The site poses a mixed chemical problem: aromatic and aliphatic side chains that favor burial lie beside acidic ones that need polar partners, on a surface of helices and loops. It belongs to the target, a protein containing the N-terminal domain of type II secretion system protein GspE, from a Gammaproteobacteria bacterium. The binder is a nanobody, numbered sequentially rather than by an antibody scheme. Every structure and binding outcome here is computed, not measured.

Target sequence: MQTQRFGQFLINRGVVSEADIYAALASQEAEKDQLGQIAIKQGYLTVKQVMEVLREQAGTALYFGEVAISMGYLSEEELYLLLQFQQDSRPRLGEILVETGKLTGRERDRLLQEFKALSDRGEQAVHDKGAAVTGN

Starting nanobody, the initial lead: QVQLVESGGGLVQAGGSLRLSCTASGRTFGIGVMAWFRQAPGKEREFLATVNWNTGSTYYMDSVKGRFTISRDKGKNTVYLQMDSLKPEDTAVYYCTAKVLDPYATRYWGQGTQVTVSS

Predicted starting complex, target first:
């Protein structure tokens, strides 16, 4: 969520293209650890259990987590936790842009500070304006 | 075959601290992870923090990160939750859980301990 908002901010400032952001987001997704590996590393499943889930998953349209729950190996709460681990294992968008030469480290740090400052003011402005708004 | 007993709950003023303990007994061989949950009246159970039993690696939900610290003592089969800067919204029953790395991926729950934070 934060990464997607930061990407649009960078595009709006003209420091990177939409194409650069889409490529970096794709790289971010490709570099995340697999859920089974996280489950083993974090002590939730054994290697044998992960292999059994993968075997059962093969040839289906189901995600790893869905199969693991159906087999009784994970609860919904455990799956939620492991998905948070997976999300946190991804490199940040700014890191990828620096590594691929689209920003310098100094530019990334400066722009991240600007983004956080604008987000704080934006949230305050929406809060002040939204006093009479219903829904959402 | 594993029993979990929480302790350390009670009444505390906002801004205060509490330390919860949870001791595992019985057939505790093969514990992979221990974790803390809480449930406030009328709300769904909320995951808070987890510790990998063998490595000591920890993870925290954003709602408690920086205020709560999970730790474990393998020698005592005990996991702890140090809770600092407590707020009225932390009022809940706190549950300890353990997951054993057996063929059934068995999960165990404690009975819970009440934490009440007064404003």
């Amino acid at each position: 969520m934060q990464t997607q908002r930061f990407g649009q901010f960078l595009i709006n400032r003209g420091v990177v293209s939409e194409a650069d952001i889409y490529a970096a987001l794709a790289s971010q997704e490709a570099e995340k650890d697999q859920l089974g590996q996280i489950a083993i590393k974090q002590g939730y499943l054994t290697v044998k259990q992960v292999m059994e889930v993968l075997r059962e998953q093969a040839g289906t349209a189901l995600y790893f987590g869905e199969v693991a729950i159906s087999m009784g190996y994970l609860s919904e709460e455990e799956l939620y936790l492991l998905l948070q681990f997976q999300q946190d294992s991804r490199p940040r968008l700014g890191e990828i842009l620096v590594e691929t030469g689209k920003l310098t480290g100094r530019e990334r740090d400066r722009l991240l500070q600007e983004f956080k400052a604008l987000s704080d003011r934006g949230e305050q402005a929406v809060h002040d304006k939204g006093a009479a708004v219903t829904g959402n | 075959q594993v029993q979990l007993v929480e302790s350390g709950g009670g009444l505390v003023q906002a801004g205060g601290s509490l330390r919860l303990s949870c001791t595992a007994s019985g057939r505790t061989f093969g514990i992979g992870v221990m974790a803390w949950f809480r449930q406030a009246p009328g709300k769904e159970r909320e995951f808070l923090a987890t510790v990998n039993w063998n490595t000591g690696s920890t993870y925290y939900m954003d709602s408690v990160k920086g205020r709560f610290t999970i730790s474990r003592d393998k020698g005592k089969n005990t996991v702890y939750l140090q809770m600092d800067s407590l707020k009225p919204e932390d009022t809940a029953v706190y549950y300890c859980t353990a997951k054993v790395l057996d063929p059934y991926a068995t999960r165990y729950w404690g009975q819970g301990t009440q934490v009440t934070v007064s404003s």

Y104N replaces a CDR3 tyrosine that only grazes target Gln49 and Gly72. The variant is predicted to outperform the starting design and becomes the current lead. Asn104 makes similarly faint contact, now also with target Tyr73. Elsewhere, binder Arg107 takes over the salt bridge to target Glu77 from binder Arg45, and binder Thr50 loses its hold on target Tyr44 and Leu81. The local contacts do not explain the gain.

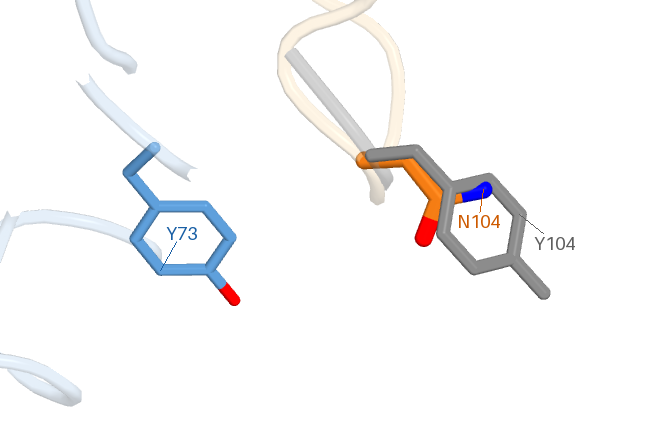
Y104N beside target Tyr73, with the old side chain gray, the new one orange and target residues blue. The close-ups each come from a single predicted structure, whose polar contacts are dashed; the discussion ignores those that don't recur across predictions.

A105G removes the CDR3 methyl group that rests against target Tyr73. The predicted effect is weaker binding, so Ala105 stays. Gly105 only brushes target Gly72 and Tyr73. Although binder Phe47 and Thr50 gain contacts, lost packing and a more flexible loop probably cost more.

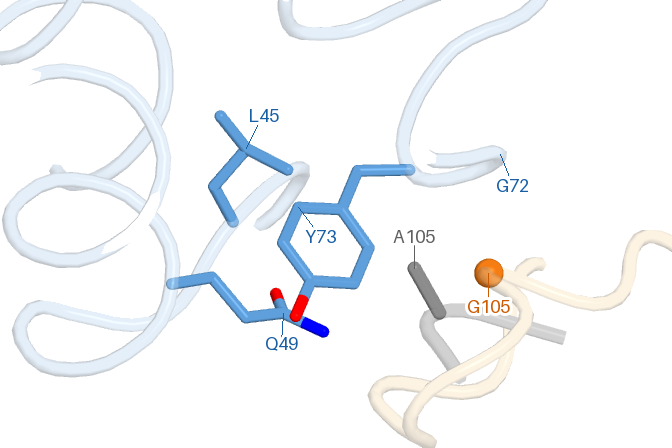
A105G with target Leu45, Gln49, Gly72 and Tyr73.

K99L changes a CDR3 lysine that lies against target Tyr44 and Glu78, forms a salt bridge with Glu78 and hydrogen-bonds to the Tyr73 backbone. It severely impairs predicted binding and is dropped. No reliable bound arrangement emerges. Leucine offers hydrocarbon but no ammonium group, which presumably leaves the target's carboxylate and backbone carbonyl short of a partner.

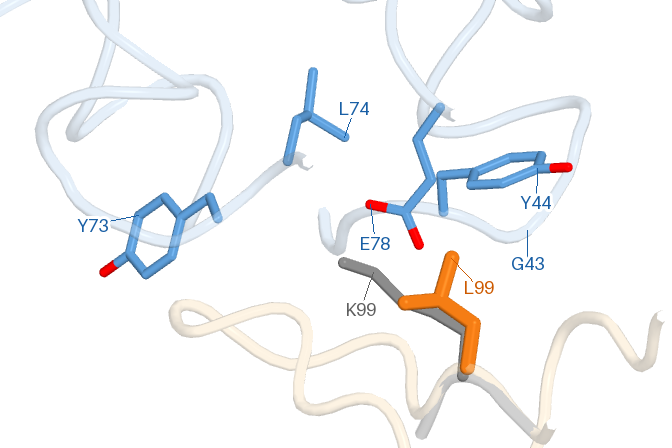
K99L laid onto the earlier design's pose, with target Tyr44, Tyr73 and Glu78.

G32S, V33L and A105S come together. In CDR1, Gly32 skims target Gln42 and Gly43, and Val33 sits against Gly43 and Tyr44; in CDR3, Ala105 meets target Tyr73. With these applied, modelled binding is greatly reduced, and the current lead stands. The variant cannot be placed with confidence. Each substitution adds bulk, so crowding is plausible, but none can be singled out.

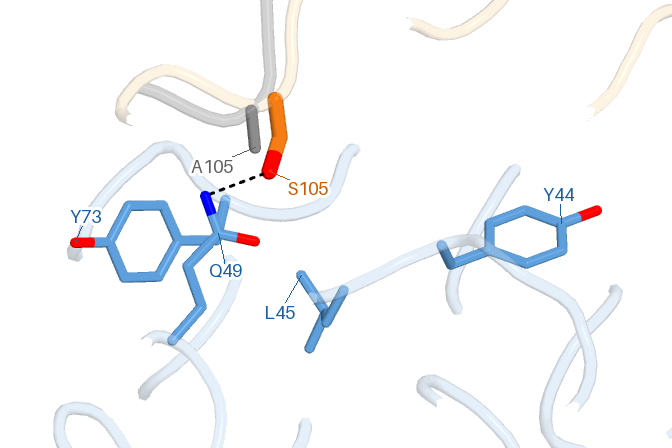
A105S with target Tyr44, Leu45, Gln49 and Tyr73.

Y59H shrinks a CDR2 ring that spans target Leu81, Gln84 and Phe85. The computed interaction loses strength against the current lead, which keeps Tyr59. His59 retains only the Phe85 contact, though binder Arg45 regains its salt bridge to target Glu77. The smaller, more polar ring probably covers too little of this helix.

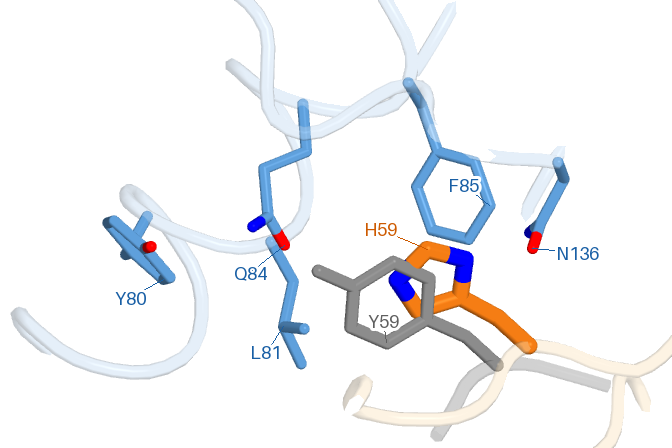
Y59H with target Tyr80, Leu81, Gln84 and Phe85.

The next variant combines G32A, K99I and L101V. Gly32 lightly touches target Gln42 and Gly43, Lys99 engages target Tyr44, Tyr73 and Glu78, and Leu101 in CDR3 lies along target Tyr44, Leu45 and Thr46. Predicted affinity is far lower than the current lead's, and the set is discarded. The pose is unresolved. Given K99L, losing the lysine could suffice, but the three effects are not separated.

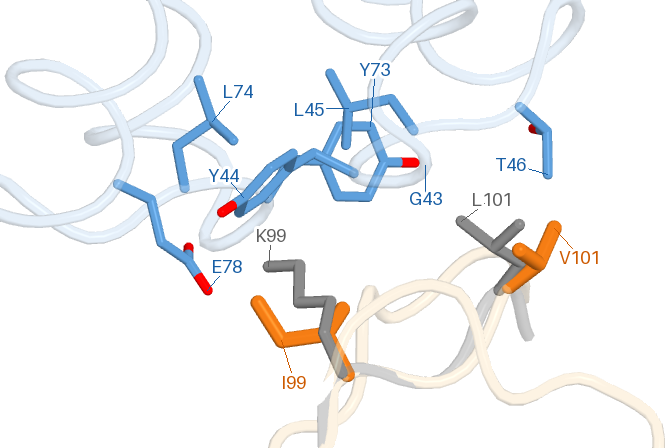
K99I and L101V laid onto the earlier design's pose, with target Tyr44, Leu45, Thr46, Tyr73 and Glu78.

K99H puts an imidazole in place of the amine that links target Glu78 and the Tyr73 backbone. The current lead is predicted to remain by far the better binder. The variant yields no trustworthy complex. Histidine can donate hydrogen bonds, but it is shorter and mostly neutral, so it probably supplies neither the reach nor the charge.

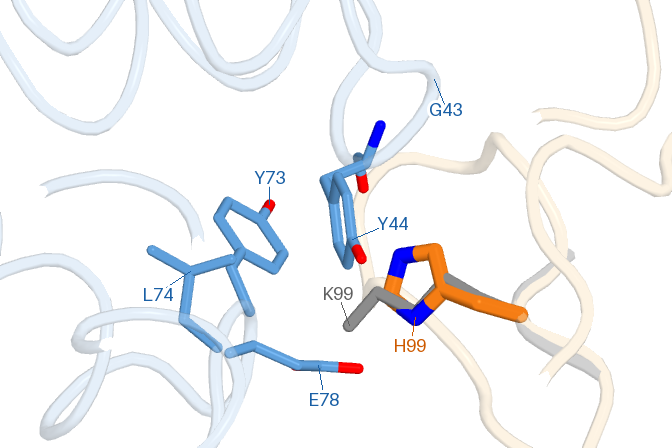
K99H laid onto the earlier design's pose, with target Tyr44, Tyr73 and Glu78.

A105P puts a ring where alanine contacts target Tyr73. The expected effect is stronger binding, and this variant becomes the current lead. Pro105 nestles against target Leu45 and Gln49 as well as Tyr73. Binder Tyr59 trades target Leu81 for packing and a hydrogen bond with Asp88, binder Phe47 reaches target Phe85, and binder Asp102 loses its backbone hydrogen bond to target Gln49. Proline probably fills more space while stiffening CDR3, the reverse of glycine.

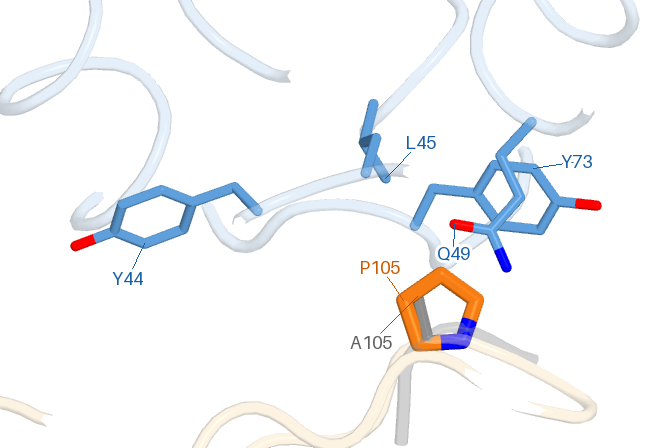
A105P with target Tyr44, Leu45, Gln49 and Tyr73.

R107T replaces the CDR3 arginine that forms salt bridges with target Glu77 and Glu78. It impairs modelled binding, so the current lead keeps Arg107. Thr107 manages a hydrogen bond to Glu78, and binder Phe47 loses target Phe85. In this background, a neutral hydroxyl seems not to make up for the lost charge pairing.

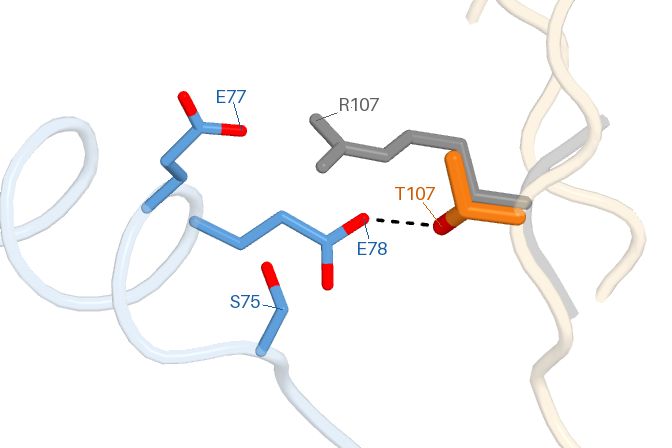
R107T with target Ser75, Glu77 and Glu78.

L101R alters the leucine that covers target Tyr44, Leu45 and Thr46 and hydrogen-bonds through its backbone to Gln49. With it applied, predicted binding is sharply reduced, and Leu101 stays. Arg101 keeps all those contacts and adds target Gly43, so contacts alone do not account for the drop. One possibility is the cost of partly burying a charge with no acidic partner.

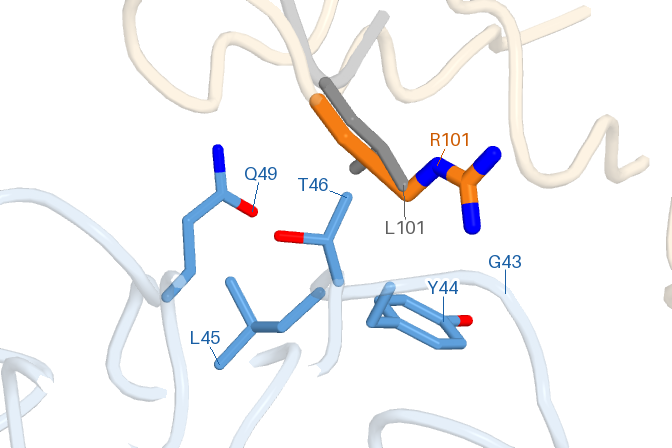
L101R with target Gly43, Tyr44, Leu45, Thr46 and Gln49.

V33H, Y59E and P105K span all three CDRs. Val33 contacts target Gly43 and Tyr44, Tyr59 contacts target Phe85 and Asp88, and Pro105 contacts target Leu45, Gln49 and Tyr73. The computed interaction is much weaker than that of the current lead, which is retained. No dependable binding geometry is found. Glu59 might repel target Asp88, and the other substitutions might disrupt snug packing, but their shares are unknown.

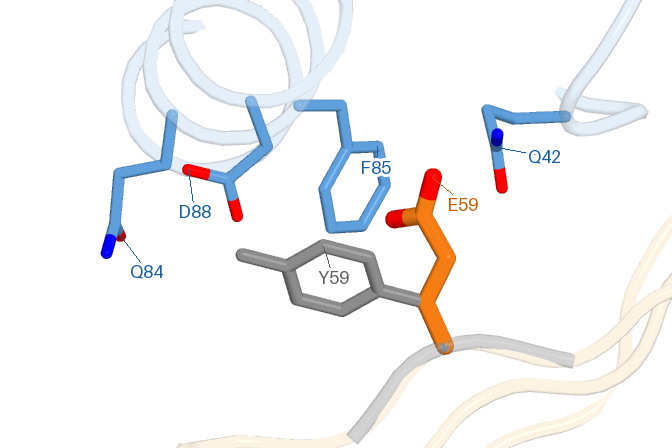
Y59E laid onto the earlier design's pose, with target Gln42, Gln84, Phe85 and Asp88.

K99Y exchanges the lysine bonded to target Glu78 and the Tyr73 backbone for a phenol. Expected affinity is far below the current lead's, so Lys99 remains. The variant's position on the target is uncertain. Tyrosine has length and a hydrogen-bond donor, but like leucine and histidine it lacks a dependable positive charge, the likeliest common cause.

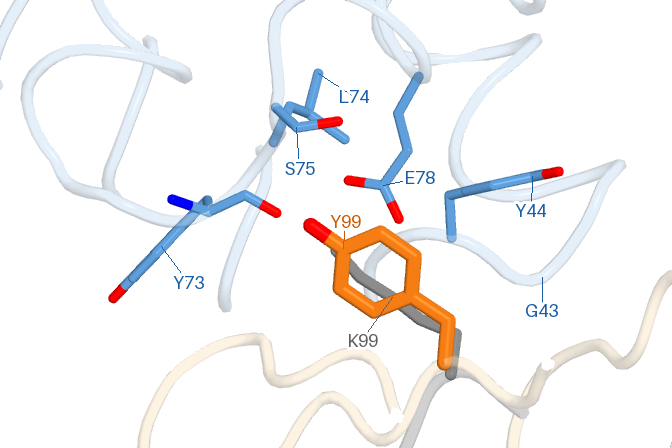
K99Y laid onto the earlier design's pose, with target Tyr44, Tyr73 and Glu78.

N104L makes a nonpolar residue of the asparagine that brushes target Gln49 and Tyr73. The variant is predicted to roughly match the current lead, which keeps Asn104. Leu104 only skims Tyr73. Polarity seems to matter little here, so the earlier gain may have come from removing the bulky tyrosine.

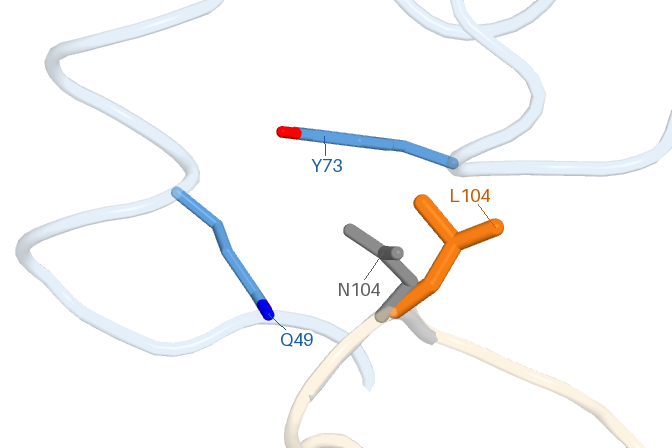
N104L with target Gln49 and Tyr73.

V33A, T55D and R107T are applied together. Val33 rests on target Gly43 and Tyr44, Thr55 in CDR2 has no persistent target contact, and Arg107 pairs with target Glu77 and Glu78. The predicted effect is stronger binding, and all three enter the current lead. Ala33 keeps valine's contacts, Asp55 remains unengaged, and Thr107 both hydrogen-bonds to and packs against Glu78. Binder Thr50 gains a hydrogen bond to target Tyr44, binder Asn52 packs against target Gln42, and binder Tyr59 bonds to the target's Gln84 backbone, while binder Phe47 loses target Phe85. Since R107T alone lowered predicted binding, the gain presumably depends on V33A, T55D or the combination. A smaller residue 33 may let CDR2 settle closer, but no variant isolates this.

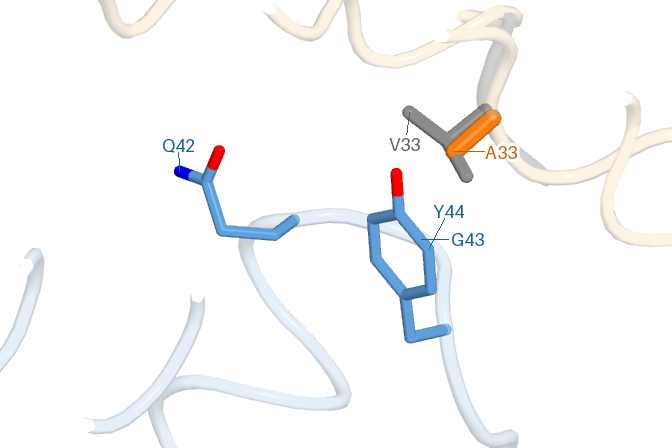
V33A with target Gln42, Gly43 and Tyr44.

N52F replaces the CDR2 asparagine that hydrogen-bonds to the backbone of target Lys41 and leans on Gln42. It greatly impairs predicted binding and is not kept. No convincing pose results. Phenylalanine cannot make that hydrogen bond and is probably too large for the space.

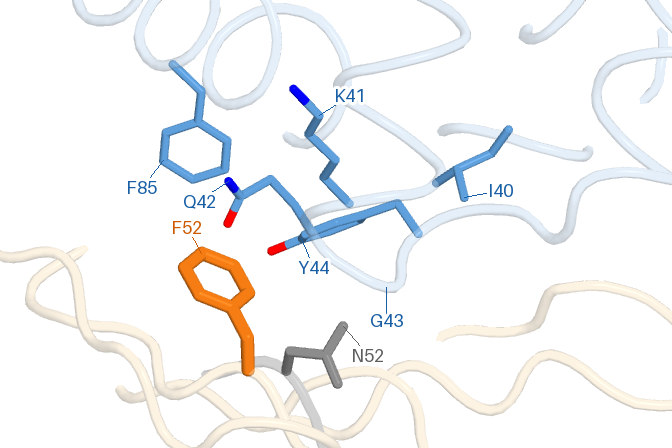
N52F with target Lys41, Gln42, Tyr44 and Phe85.

The best design overall carries V33A, T55D, Y104N, A105P and R107T. It is predicted to bind far better than the start, although confidence in its modelled interface is only moderate.

Final sequence: QVQLVESGGGLVQAGGSLRLSCTASGRTFGIGAMAWFRQAPGKEREFLATVNWNDGSTYYMDSVKGRFTISRDKGKNTVYLQMDSLKPEDTAVYYCTAKVLDPNPTTYWGQGTQVTVSS

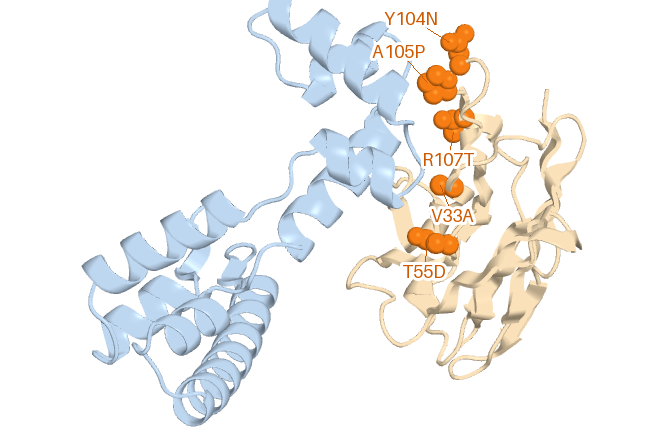
The final complex, with the target pale blue, the binder pale orange and side chains that differ from the start as orange spheres.

For this target, the predictions favor a long cationic side chain at binder position 99, reaching target Glu78 and the Tyr73 backbone; every replacement of the lysine tried fares far worse. They favor leucine at 101 along target Tyr44 to Thr46, and compact, rigid proline at 105 against target Leu45, Gln49 and Tyr73. In CDR2, they favor a small hydrogen-bond donor at 52 for the target's Lys41 backbone, and tyrosine at 59 across target Gln84, Phe85 and Asp88. Binder framework residues Phe37, Arg45 and Trp109 meet target Glu77, and binder Phe47 covers target Leu81, though none is varied.

Small nonpolar residues fit at binder position 33, and 104 accepts asparagine or leucine. Position 107 offers target Glu78 a polar partner, with threonine favored over arginine only alongside V33A and T55D. The predictions argue against losing the charge at 99, arginine at 101, glycine at 105, histidine at 59 and phenylalanine at 52. Binder Asp62 also sits near target Asp88, a possible repulsion that remains untested.